The target is a Panacea domain-containing protein from Eikenella, and the sequence used here may be just one domain of it.

Target sequence: MNDLAYVMAYFCKNYPHKNEISNARLTKMVYLADLFSIETRNIPITKIRWYFDNYGPYVDSIKNEAENNSIFKAIDDETIYGTPKLQIKLADNSLNLSNQSRDYDYILDKVIQETKHLNWNDFIRYVYNTNPVKQGHRYSYLNLNSAENHSKP

The starting design was a 67-residue minibinder: MKTADEILKAFIKWLKENGKMGELVKFSDSDDEEALKKLFKDFYPEDMSDKDVELIIASAVHLIKYQ

Computed backbone of the complex, before any changes:
Amino acid sequence: MNDLAYVMAYFCKNYPHKNEISNARLTKMVYLADLFSIETRNIPITKIRWYFDNYGPYVDSIKNEAENNSIFKAIDDETIYGTPKLQIKLADNSLNLSNQSRDYDYILDKVIQETKHLNWNDFIRYVYNTNPVKQGHRYSYLNLNSAENHSKP
Amino acid sequence: MKTADEILKAFIKWLKENGKMGELVKFSDSDDEEALKKLFKDFYPEDMSDKDVELIIASAVHLIKYQ
Repeated sequence: MNDLAYVMAYFCKNYPHKNEISNARLTKMVYLADLFSIETRNIPITKIRWYFDNYGPYVDSIKNEAENNSIFKAIDDETIYGTPKLQIKLADNSLNLSNQSRDYDYILDKVIQETKHLNWNDFIRYVYNTNPVKQGHRYSYLNLNSAENHSKP
Repeated sequence: MKTADEILKAFIKWLKENGKMGELVKFSDSDDEEALKKLFKDFYPEDMSDKDVELIIASAVHLIKYQ
């Protein structure tokens, strides 16, 4: 299992609010995983080159993985606001990740803990307050490098 | 008195009821910040900080365009 698929499966399995795992939320959670990994280990988890789209970090990689990898299901559904969402789920909830555990699992746990209590507005605010987004320019690639992401006193 | 989440929910409802969902998408796709702010102001004429307006618009765009 490649790192992107593992990270996605980890979140689908371990995020407590599984019905909130949309393409949009999962994409932002993977972004946070890469950012936290660079901040703590100086290397990203995934090989994604994160893009500053219209409204923050985005790539098609998560949607493409969910649609093309049979361990996932991508299901048309509706948000609590009544708007369309692409729900991403494990095809088989009994999928065993514990025999494939990664050294970066603690980073994925941190992403879950930091975000699980946030409503949608607060989650978007959390992502927008990360240094790569604050320092980035729309329609260009984000710089997740920790040396450039630290605020100086 | 209203939280940002309550305002977001009301904004989505207002856009649907007034047939304005397409305008939100159009102005977002063209990166027309002034039109987006005006659209929000037609919904919510009360004072709100530019940061909070931008956040609610971004949150709404994320709910409507994707997914």

The site spanned helices, strands and loops. On one side, the target's Tyr81 and Thr83 met the binder's first helix. The binder's fourth helix lay across the target's Trp120, Asn121, Ile124, Arg125 and Tyr128, with target Tyr55 alongside, while binder Asp31 and Glu33 paired with target Arg138.

All structures and outcomes here were computed, with a model's assessment of each predicted interface standing in for an experiment. Every design was made by editing the binder in the best design so far, then compared with that design.

## Design 1: Lys16Glu/Glu33Pro

Lys16Glu/Glu33Pro was predicted to bind worse than the starting design. Lys16, in the binder's first helix, had hydrogen-bonded to the backbone of target Gly82, and Glu33, in the third, had formed a salt bridge with target Arg138. Glutamate cannot normally donate that hydrogen bond, and proline has no charge, but the model could not place this binder reliably, so the cause remained uncertain.

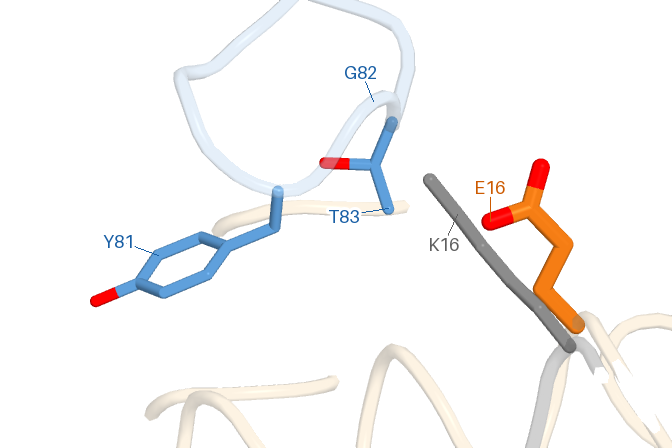
Lys16Glu near target Tyr81, Gly82 and Thr83, with the old side chain in gray, the new one in orange and target residues in blue. Here and below, any dashes link polar atoms that lie close in one sampled model; the description keeps to bonds found in a majority of the models.

## Design 2: Leu8Asn/Tyr66Leu

Leu8Asn/Tyr66Leu was predicted to diminish binding. The binder's Leu8 had rested against target Tyr81, whereas its Tyr66, in the fourth helix, only grazed target Ala24. No dependable pose emerged. Putting a polar amide beside the Tyr81 ring was a plausible cost, though the edits were not separated.

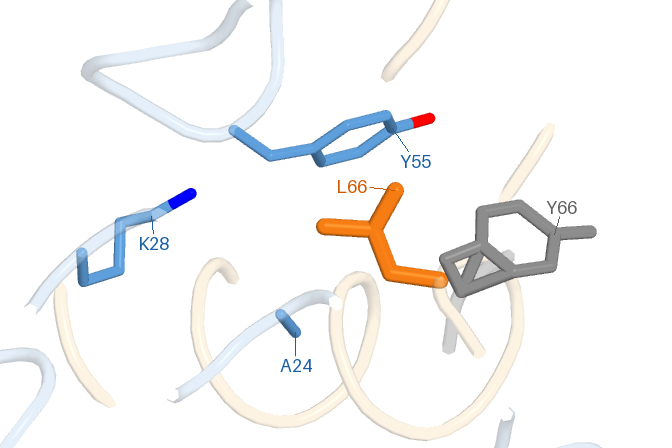
Tyr66Leu near target Ala24, Lys28 and Tyr55.

## Design 3: Asp31Gly/Leu55Ile

With Asp31Gly/Leu55Ile, the binder was predicted to bind far better. In the fourth helix, Leu55 had lain against target Ile124 and Arg125; isoleucine met Arg125 and Tyr128 instead, and binder Asp52 gained a salt bridge to Arg125. Gly31, in a binder loop, gave up the bridge to target Arg138 and just brushed target Tyr139. A better-seated helix or a more flexible loop could have helped. Both edits were carried forward.

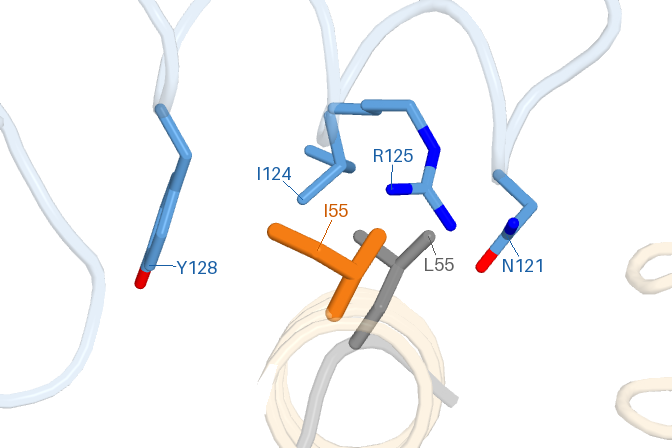
Leu55Ile among target Asn121, Ile124, Arg125 and Tyr128.

## Design 4: His62Asp

His62Asp left predicted binding about the same. The histidine, in the binder's fourth helix, had touched target Lys28, Tyr55, Trp120 and Ile124, hydrogen-bonding to Lys28 and the Tyr55 backbone. Aspartate kept the Trp120 contact and formed a salt bridge with Lys28. Charge pairing may have offset the lost packing, and the edit was not kept.

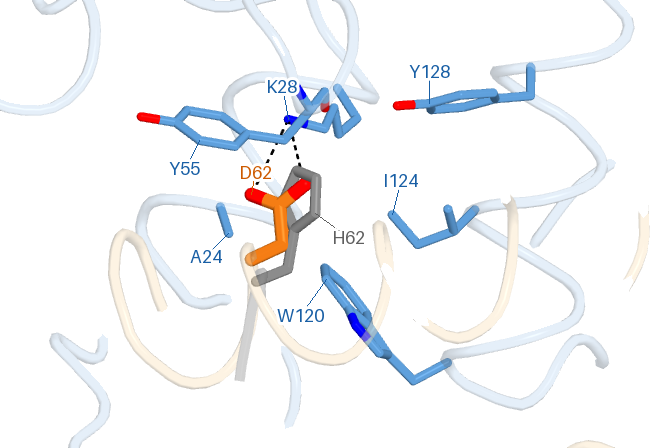
His62Asp beside target Lys28, Tyr55, Trp120 and Ile124.

## Design 5: Ile55Arg

Ile55Arg was predicted to bind worse. Isoleucine had offered a nonpolar surface to target Arg125 and Tyr128, whereas arginine lost Tyr128 and brought a positive charge close to Arg125. The salt bridge from binder Asp52 to Arg125 also disappeared. Repulsion probably contributed, outweighing new polar contacts elsewhere.

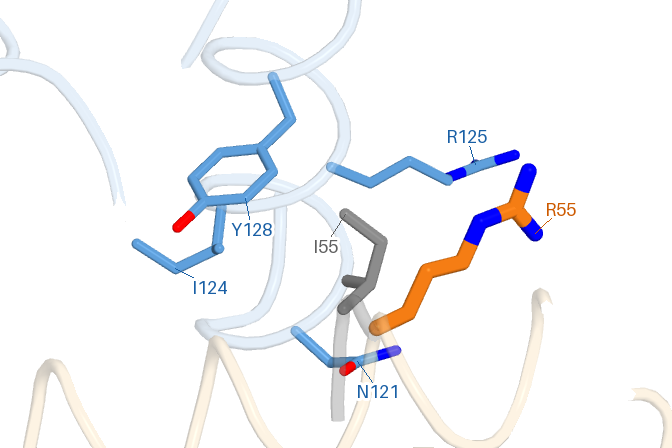
Ile55Arg next to target Ile124, Arg125 and Tyr128.

## Design 6: Asp52Glu/Leu63Val

The pair Asp52Glu/Leu63Val was predicted to diminish binding. Glu52 preserved the binder's salt bridge to target Arg125. Further along the fourth helix, Leu63 had nestled among target Thr79, Tyr81, Thr83 and Trp120, but the shorter valine retained only a backbone hydrogen bond to Thr83. Lost packing was the more visible change, although the longer acid could also have mattered.

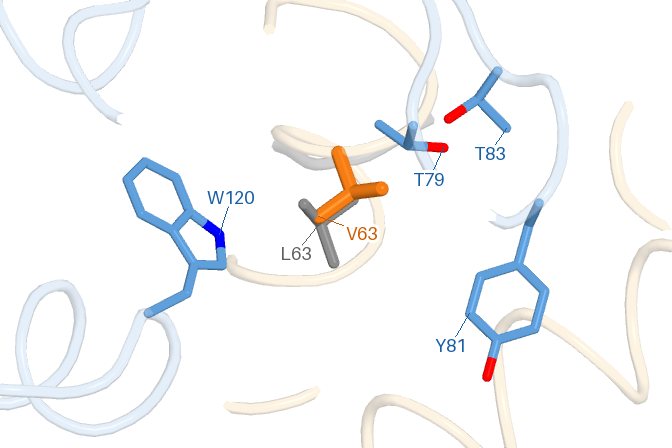
Leu63Val among target Thr79, Tyr81, Thr83 and Trp120.

## Design 7: Ala4Asn

Ala4Asn was predicted to boost binding. Near the start of the binder's first helix, alanine had skimmed target Asn121, and asparagine made similarly faint contact with Asn121 and Arg125. The benefit therefore seemed indirect: binder Asp5 now lay against Asn121 and hydrogen-bonded to its backbone, while binder Ser59 settled onto target Ile124. This became the best design so far.

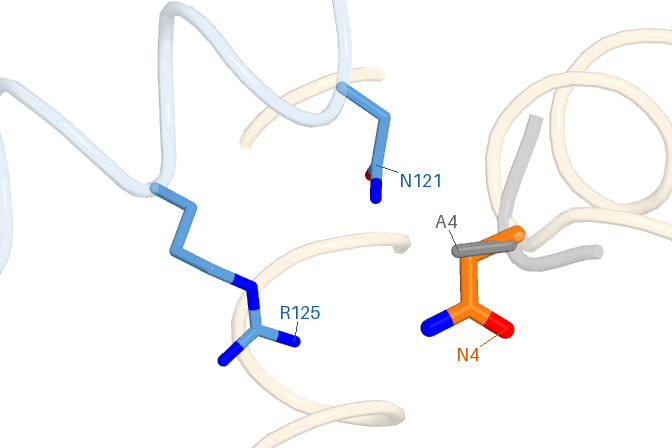
Ala4Asn near target Asn121 and Arg125.

## Design 8: Ser28Gln/Asp52Tyr

The binder carrying Ser28Gln/Asp52Tyr was predicted to bind worse. In its second helix, glutamine traded serine's hydrogen bond to target Tyr55 for packing and added a bond to the backbone of target Asn54. Binder Tyr52, being uncharged, could not sustain the salt bridge to target Arg125, a likely cost. The contacts gained with Ala4Asn vanished too.

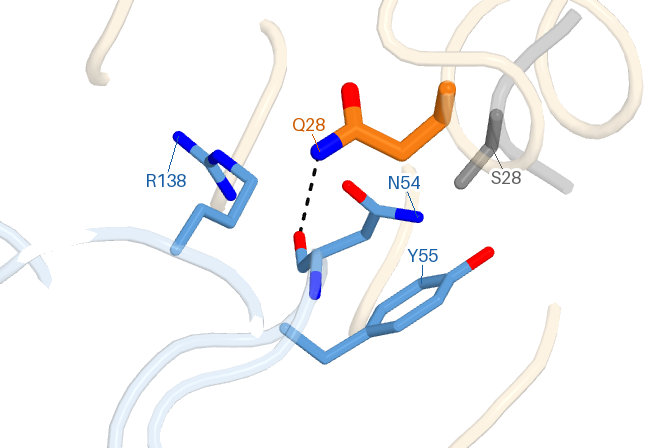
Ser28Gln near target Asn54, Tyr55 and Arg138.

## Design 9: Ser28Ala

Ser28Ala made little difference to predicted binding and was not kept. Alanine lacked the hydroxyl that had bonded to target Tyr55, but it sat against that residue and preserved the binder's backbone hydrogen bond to target Asn54. The hydroxyl appeared dispensable.

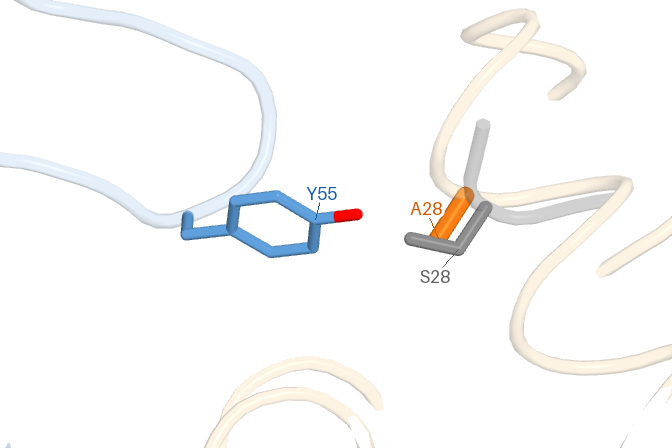
Ser28Ala beside target Tyr55.

## Design 10: Ser28Ile

Ser28Ile was predicted to bind about as well as the best design so far, which stayed in place. Again the hydrogen bond to target Tyr55 went, and the one from the binder's backbone to target Asn54 survived. A backbone bond needs no particular side chain, which may explain why serine, alanine and isoleucine all served.

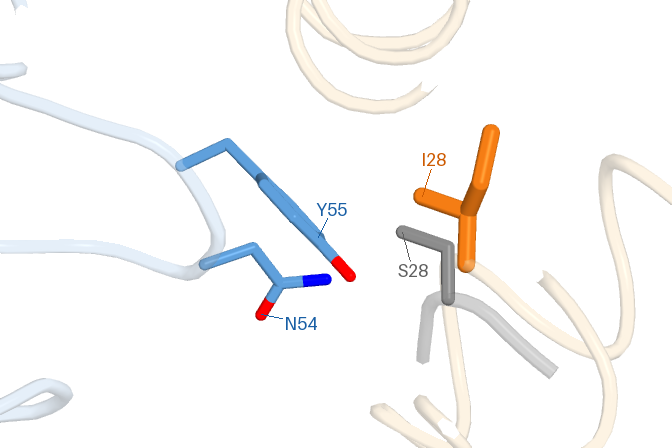
Ser28Ile beside target Asn54 and Tyr55.

## Design 11: Ile12Arg/Lys16Glu

Ile12Arg/Lys16Glu was predicted to bind far worse. Binder Ile12 had lightly touched target Tyr81 and Thr83. Arginine leaned on Tyr81, but binder Asp5 and Leu8 lost their packing there, while Glu16 dropped the bond to target Gly82 and found no lasting partner. Crowding by arginine, the loss of lysine, or both may have unseated the first helix.

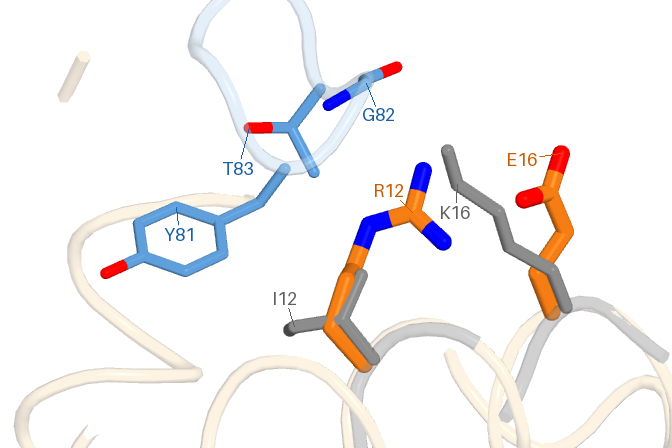
Ile12Arg/Lys16Glu near target Tyr81, Gly82 and Thr83.

## Design 12: Leu63Ser/Gln67Leu

A large drop in binding was predicted for Leu63Ser/Gln67Leu. Serine added a hydrogen bond to target Thr83 but surrendered leucine's packing, including that against target Tyr81 and Trp120. At the binder's tip, Leu67 kept glutamine's contacts with target Pro84, Lys85 and Leu86 and packed more against Leu86. Binder Asp5 also loosened from target Tyr81 and Asn121. A small polar residue may have suited the aromatic patch poorly, but either edit could have been responsible.

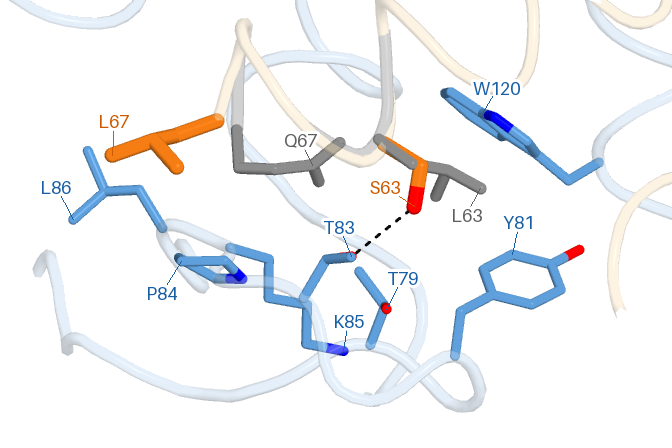
Leu63Ser/Gln67Leu near target Tyr81, Thr83, Pro84, Lys85, Leu86 and Trp120.

## Design 13: Asp52Leu/Gln67Leu

Asp52Leu/Gln67Leu was predicted to diminish binding sharply. Binder Leu52 hardly reached target Arg125, so the salt bridge was gone, as were the contacts gained with Ala4Asn. Leu67 again lay along target Pro84, Lys85 and Leu86. The missing charge offered one explanation, yet Gln67Leu had now appeared in two much weaker predictions and could not be assumed harmless.

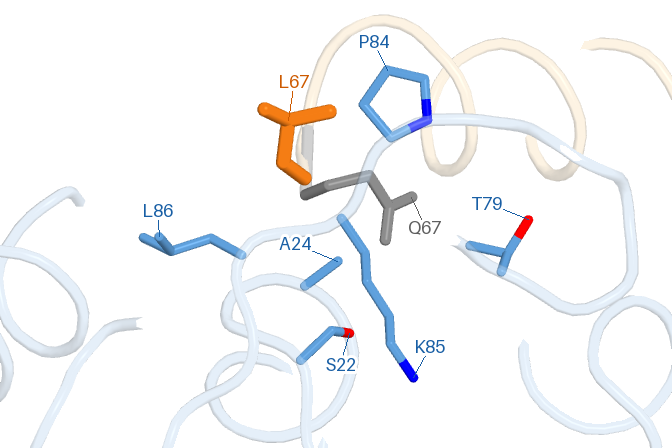
Gln67Leu beside target Pro84, Lys85 and Leu86.

## Design 14: Ser59His

On its own, Ser59His was predicted to bind far worse. The serine, midway along the binder's fourth helix, had hydrogen-bonded to target Asn121, touched Ile124 and bonded through its backbone to Trp120. With histidine, the model found no convincing arrangement of the complex. The ring was probably too bulky for so close an approach.

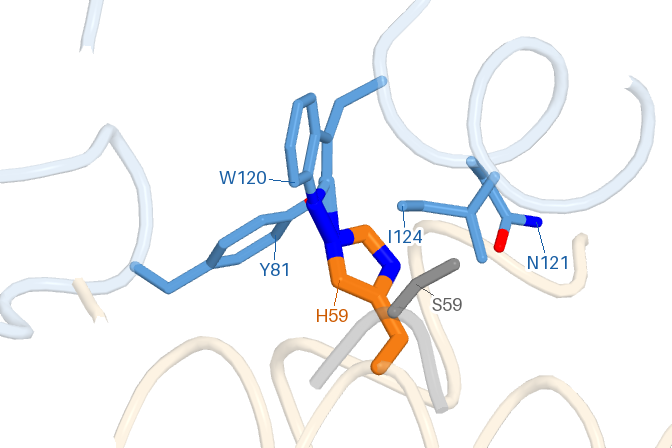
Ser59His near target Trp120, Asn121 and Ile124.

## Design 15: Leu63Pro/Tyr66Leu

Predicted binding was essentially unchanged by Leu63Pro/Tyr66Leu, and neither edit was kept. Of leucine's partners, binder Pro63 retained only target Trp120. Leu66 left target Tyr55, stayed on target Tyr58, and added packing against Ala24 and a backbone bond to Asn23, while binder Ile64 took up contact with target Thr83. These gains may have compensated, suggesting that the full reach of Leu63 was not essential.

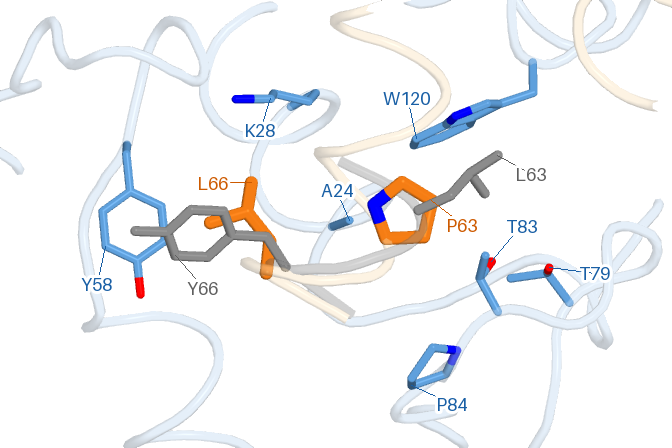
Leu63Pro/Tyr66Leu near target Ala24, Tyr58, Thr83 and Trp120.

## Design 16: Ala58Pro

The single edit Ala58Pro was predicted to diminish binding greatly. The binder's alanine had sat against target Tyr128; proline met target Tyr55 instead, and binder Asp5 lost its hold on target Asn119 and Asn121. Proline lacks the backbone hydrogen that a helix relies on, so it probably distorted the middle of the fourth helix more than it had the end, at position 63.

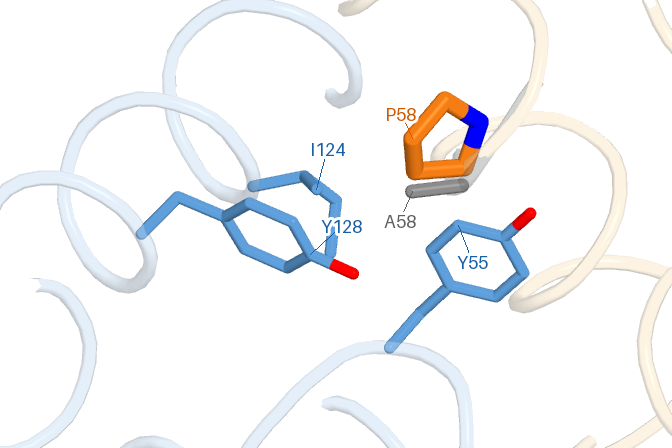
Ala58Pro among target Tyr55, Ile124 and Tyr128.

## Design 17: Asn4His/Ser59Gln

Asn4His/Ser59Gln was predicted to bind much worse. Binder His4 gained a hydrogen bond to target Arg125, and Gln59 still reached target Asn121 and Ile124, but the backbone bond to Trp120 was lost at that position. The whole binder shifted, pulling its Asp5 off target Tyr81 and Asn119. Together with Ser59His, this suggested little room at position 59, though His4 may have contributed.

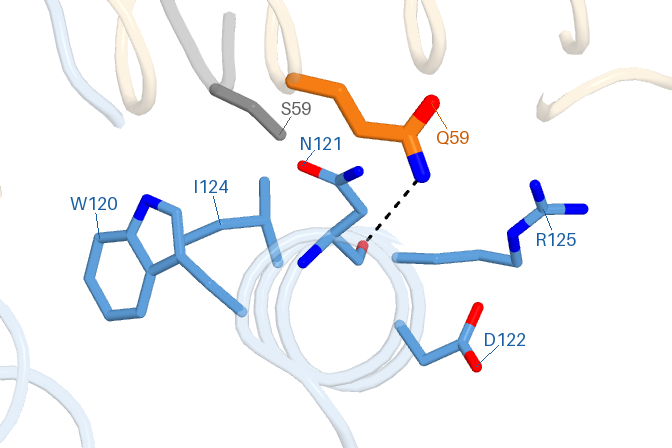
Ser59Gln near target Trp120, Asn121, Ile124 and Arg125.

## Design 18: Ile12Val/His62Asp

Ile12Val/His62Asp was predicted to bind better. Valine nestled against target Tyr81, which isoleucine had only grazed. Binder Asp62 again traded histidine's broad contacts for a salt bridge to target Lys28, this time staying on Ile124, and binder Leu36 and Ile57 moved onto target Tyr55. His62Asp alone had been neutral in an earlier background, so the gain may have come from valine or from the combination. Both edits were carried forward.

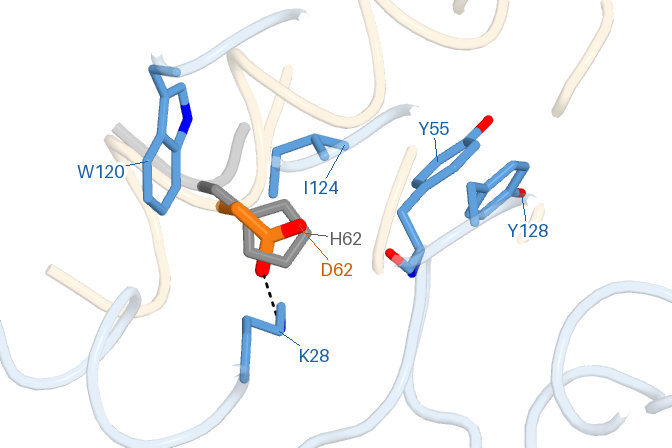
His62Asp beside target Lys28, Tyr55, Ile124 and Tyr128.

## Design 19: Lys51Asp/Glu54Asp

The combination Lys51Asp/Glu54Asp was predicted to boost binding. Binder Lys51 had hovered near target Arg125, and aspartate turned that like-charge pairing into a salt bridge. Binder Asp54 lost glutamate's hydrogen bond and packing with target Tyr128, while binder Lys16 gained a bridge to target Glu78. The charge reversal was the likelier benefit, though it was not tested alone. Both edits were kept.

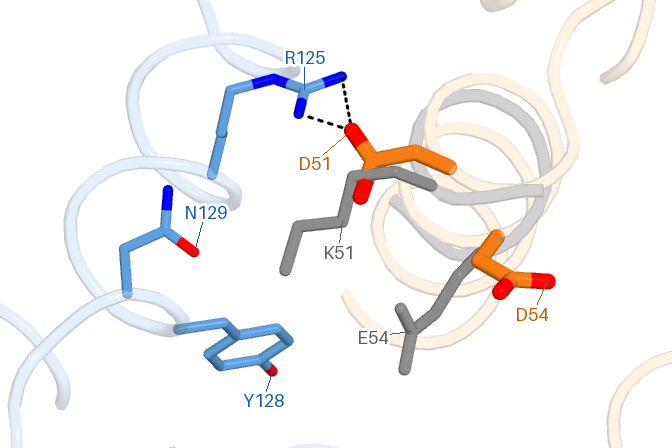
Lys51Asp/Glu54Asp near target Arg125, Tyr128 and Asn129.

## The final design

Design 19 was the best overall, carrying Ala4Asn/Ile12Val/Asp31Gly/Lys51Asp/Glu54Asp/Leu55Ile/His62Asp. It had a confidently modelled interface and was predicted to bind far better than the start.

Final sequence: MKTNDEILKAFVKWLKENGKMGELVKFSDSGDEEALKKLFKDFYPEDMSDDDVDIIIASAVDLIKYQ

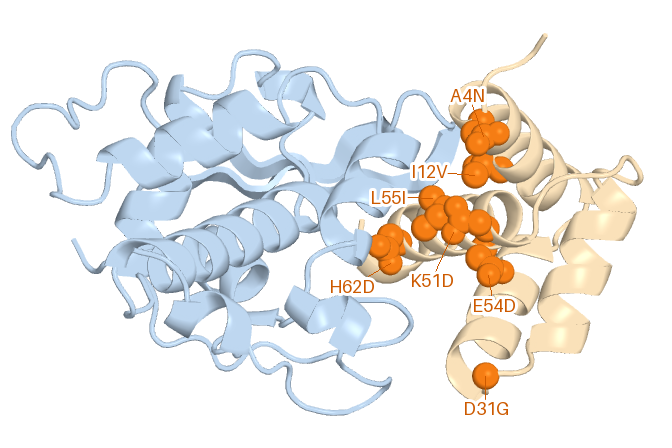
The final complex, with the target in pale blue, the binder in pale orange and side chains that differ from the start as orange spheres.

## What this target wants from a binder

Around target Arg125, the predictions favored aspartates at binder positions 51 and 52 and a nonpolar isoleucine at 55. Arginine at 55 was unfavorable, as was every design that replaced Asp52, although each of those carried a second edit.

Where the fourth helix crossed target Trp120, Asn121, Ile124 and Tyr128, they favored small residues: alanine at binder position 58 and serine at 59. Proline at 58 and larger side chains at 59 were the changes to avoid. Aspartate at 62 paired with target Lys28, though it gave no gain alone.

Around target Tyr81, the favored binder offered Asp5 for hydrogen bonding and nonpolar Leu8, Val12 and Leu63 for packing, with Asn4 apparently helping Asp5 reach target Asn121. Lys16 met target Glu78 and Gly82, and Gln67 lay along target Pro84 to Leu86. Glutamate at 16, leucine at 67, and valine or serine at 63 appeared only in paired edits predicted to bind worse, so they warranted caution. Binder position 28 was more forgiving, accepting serine, alanine or isoleucine with little predicted change.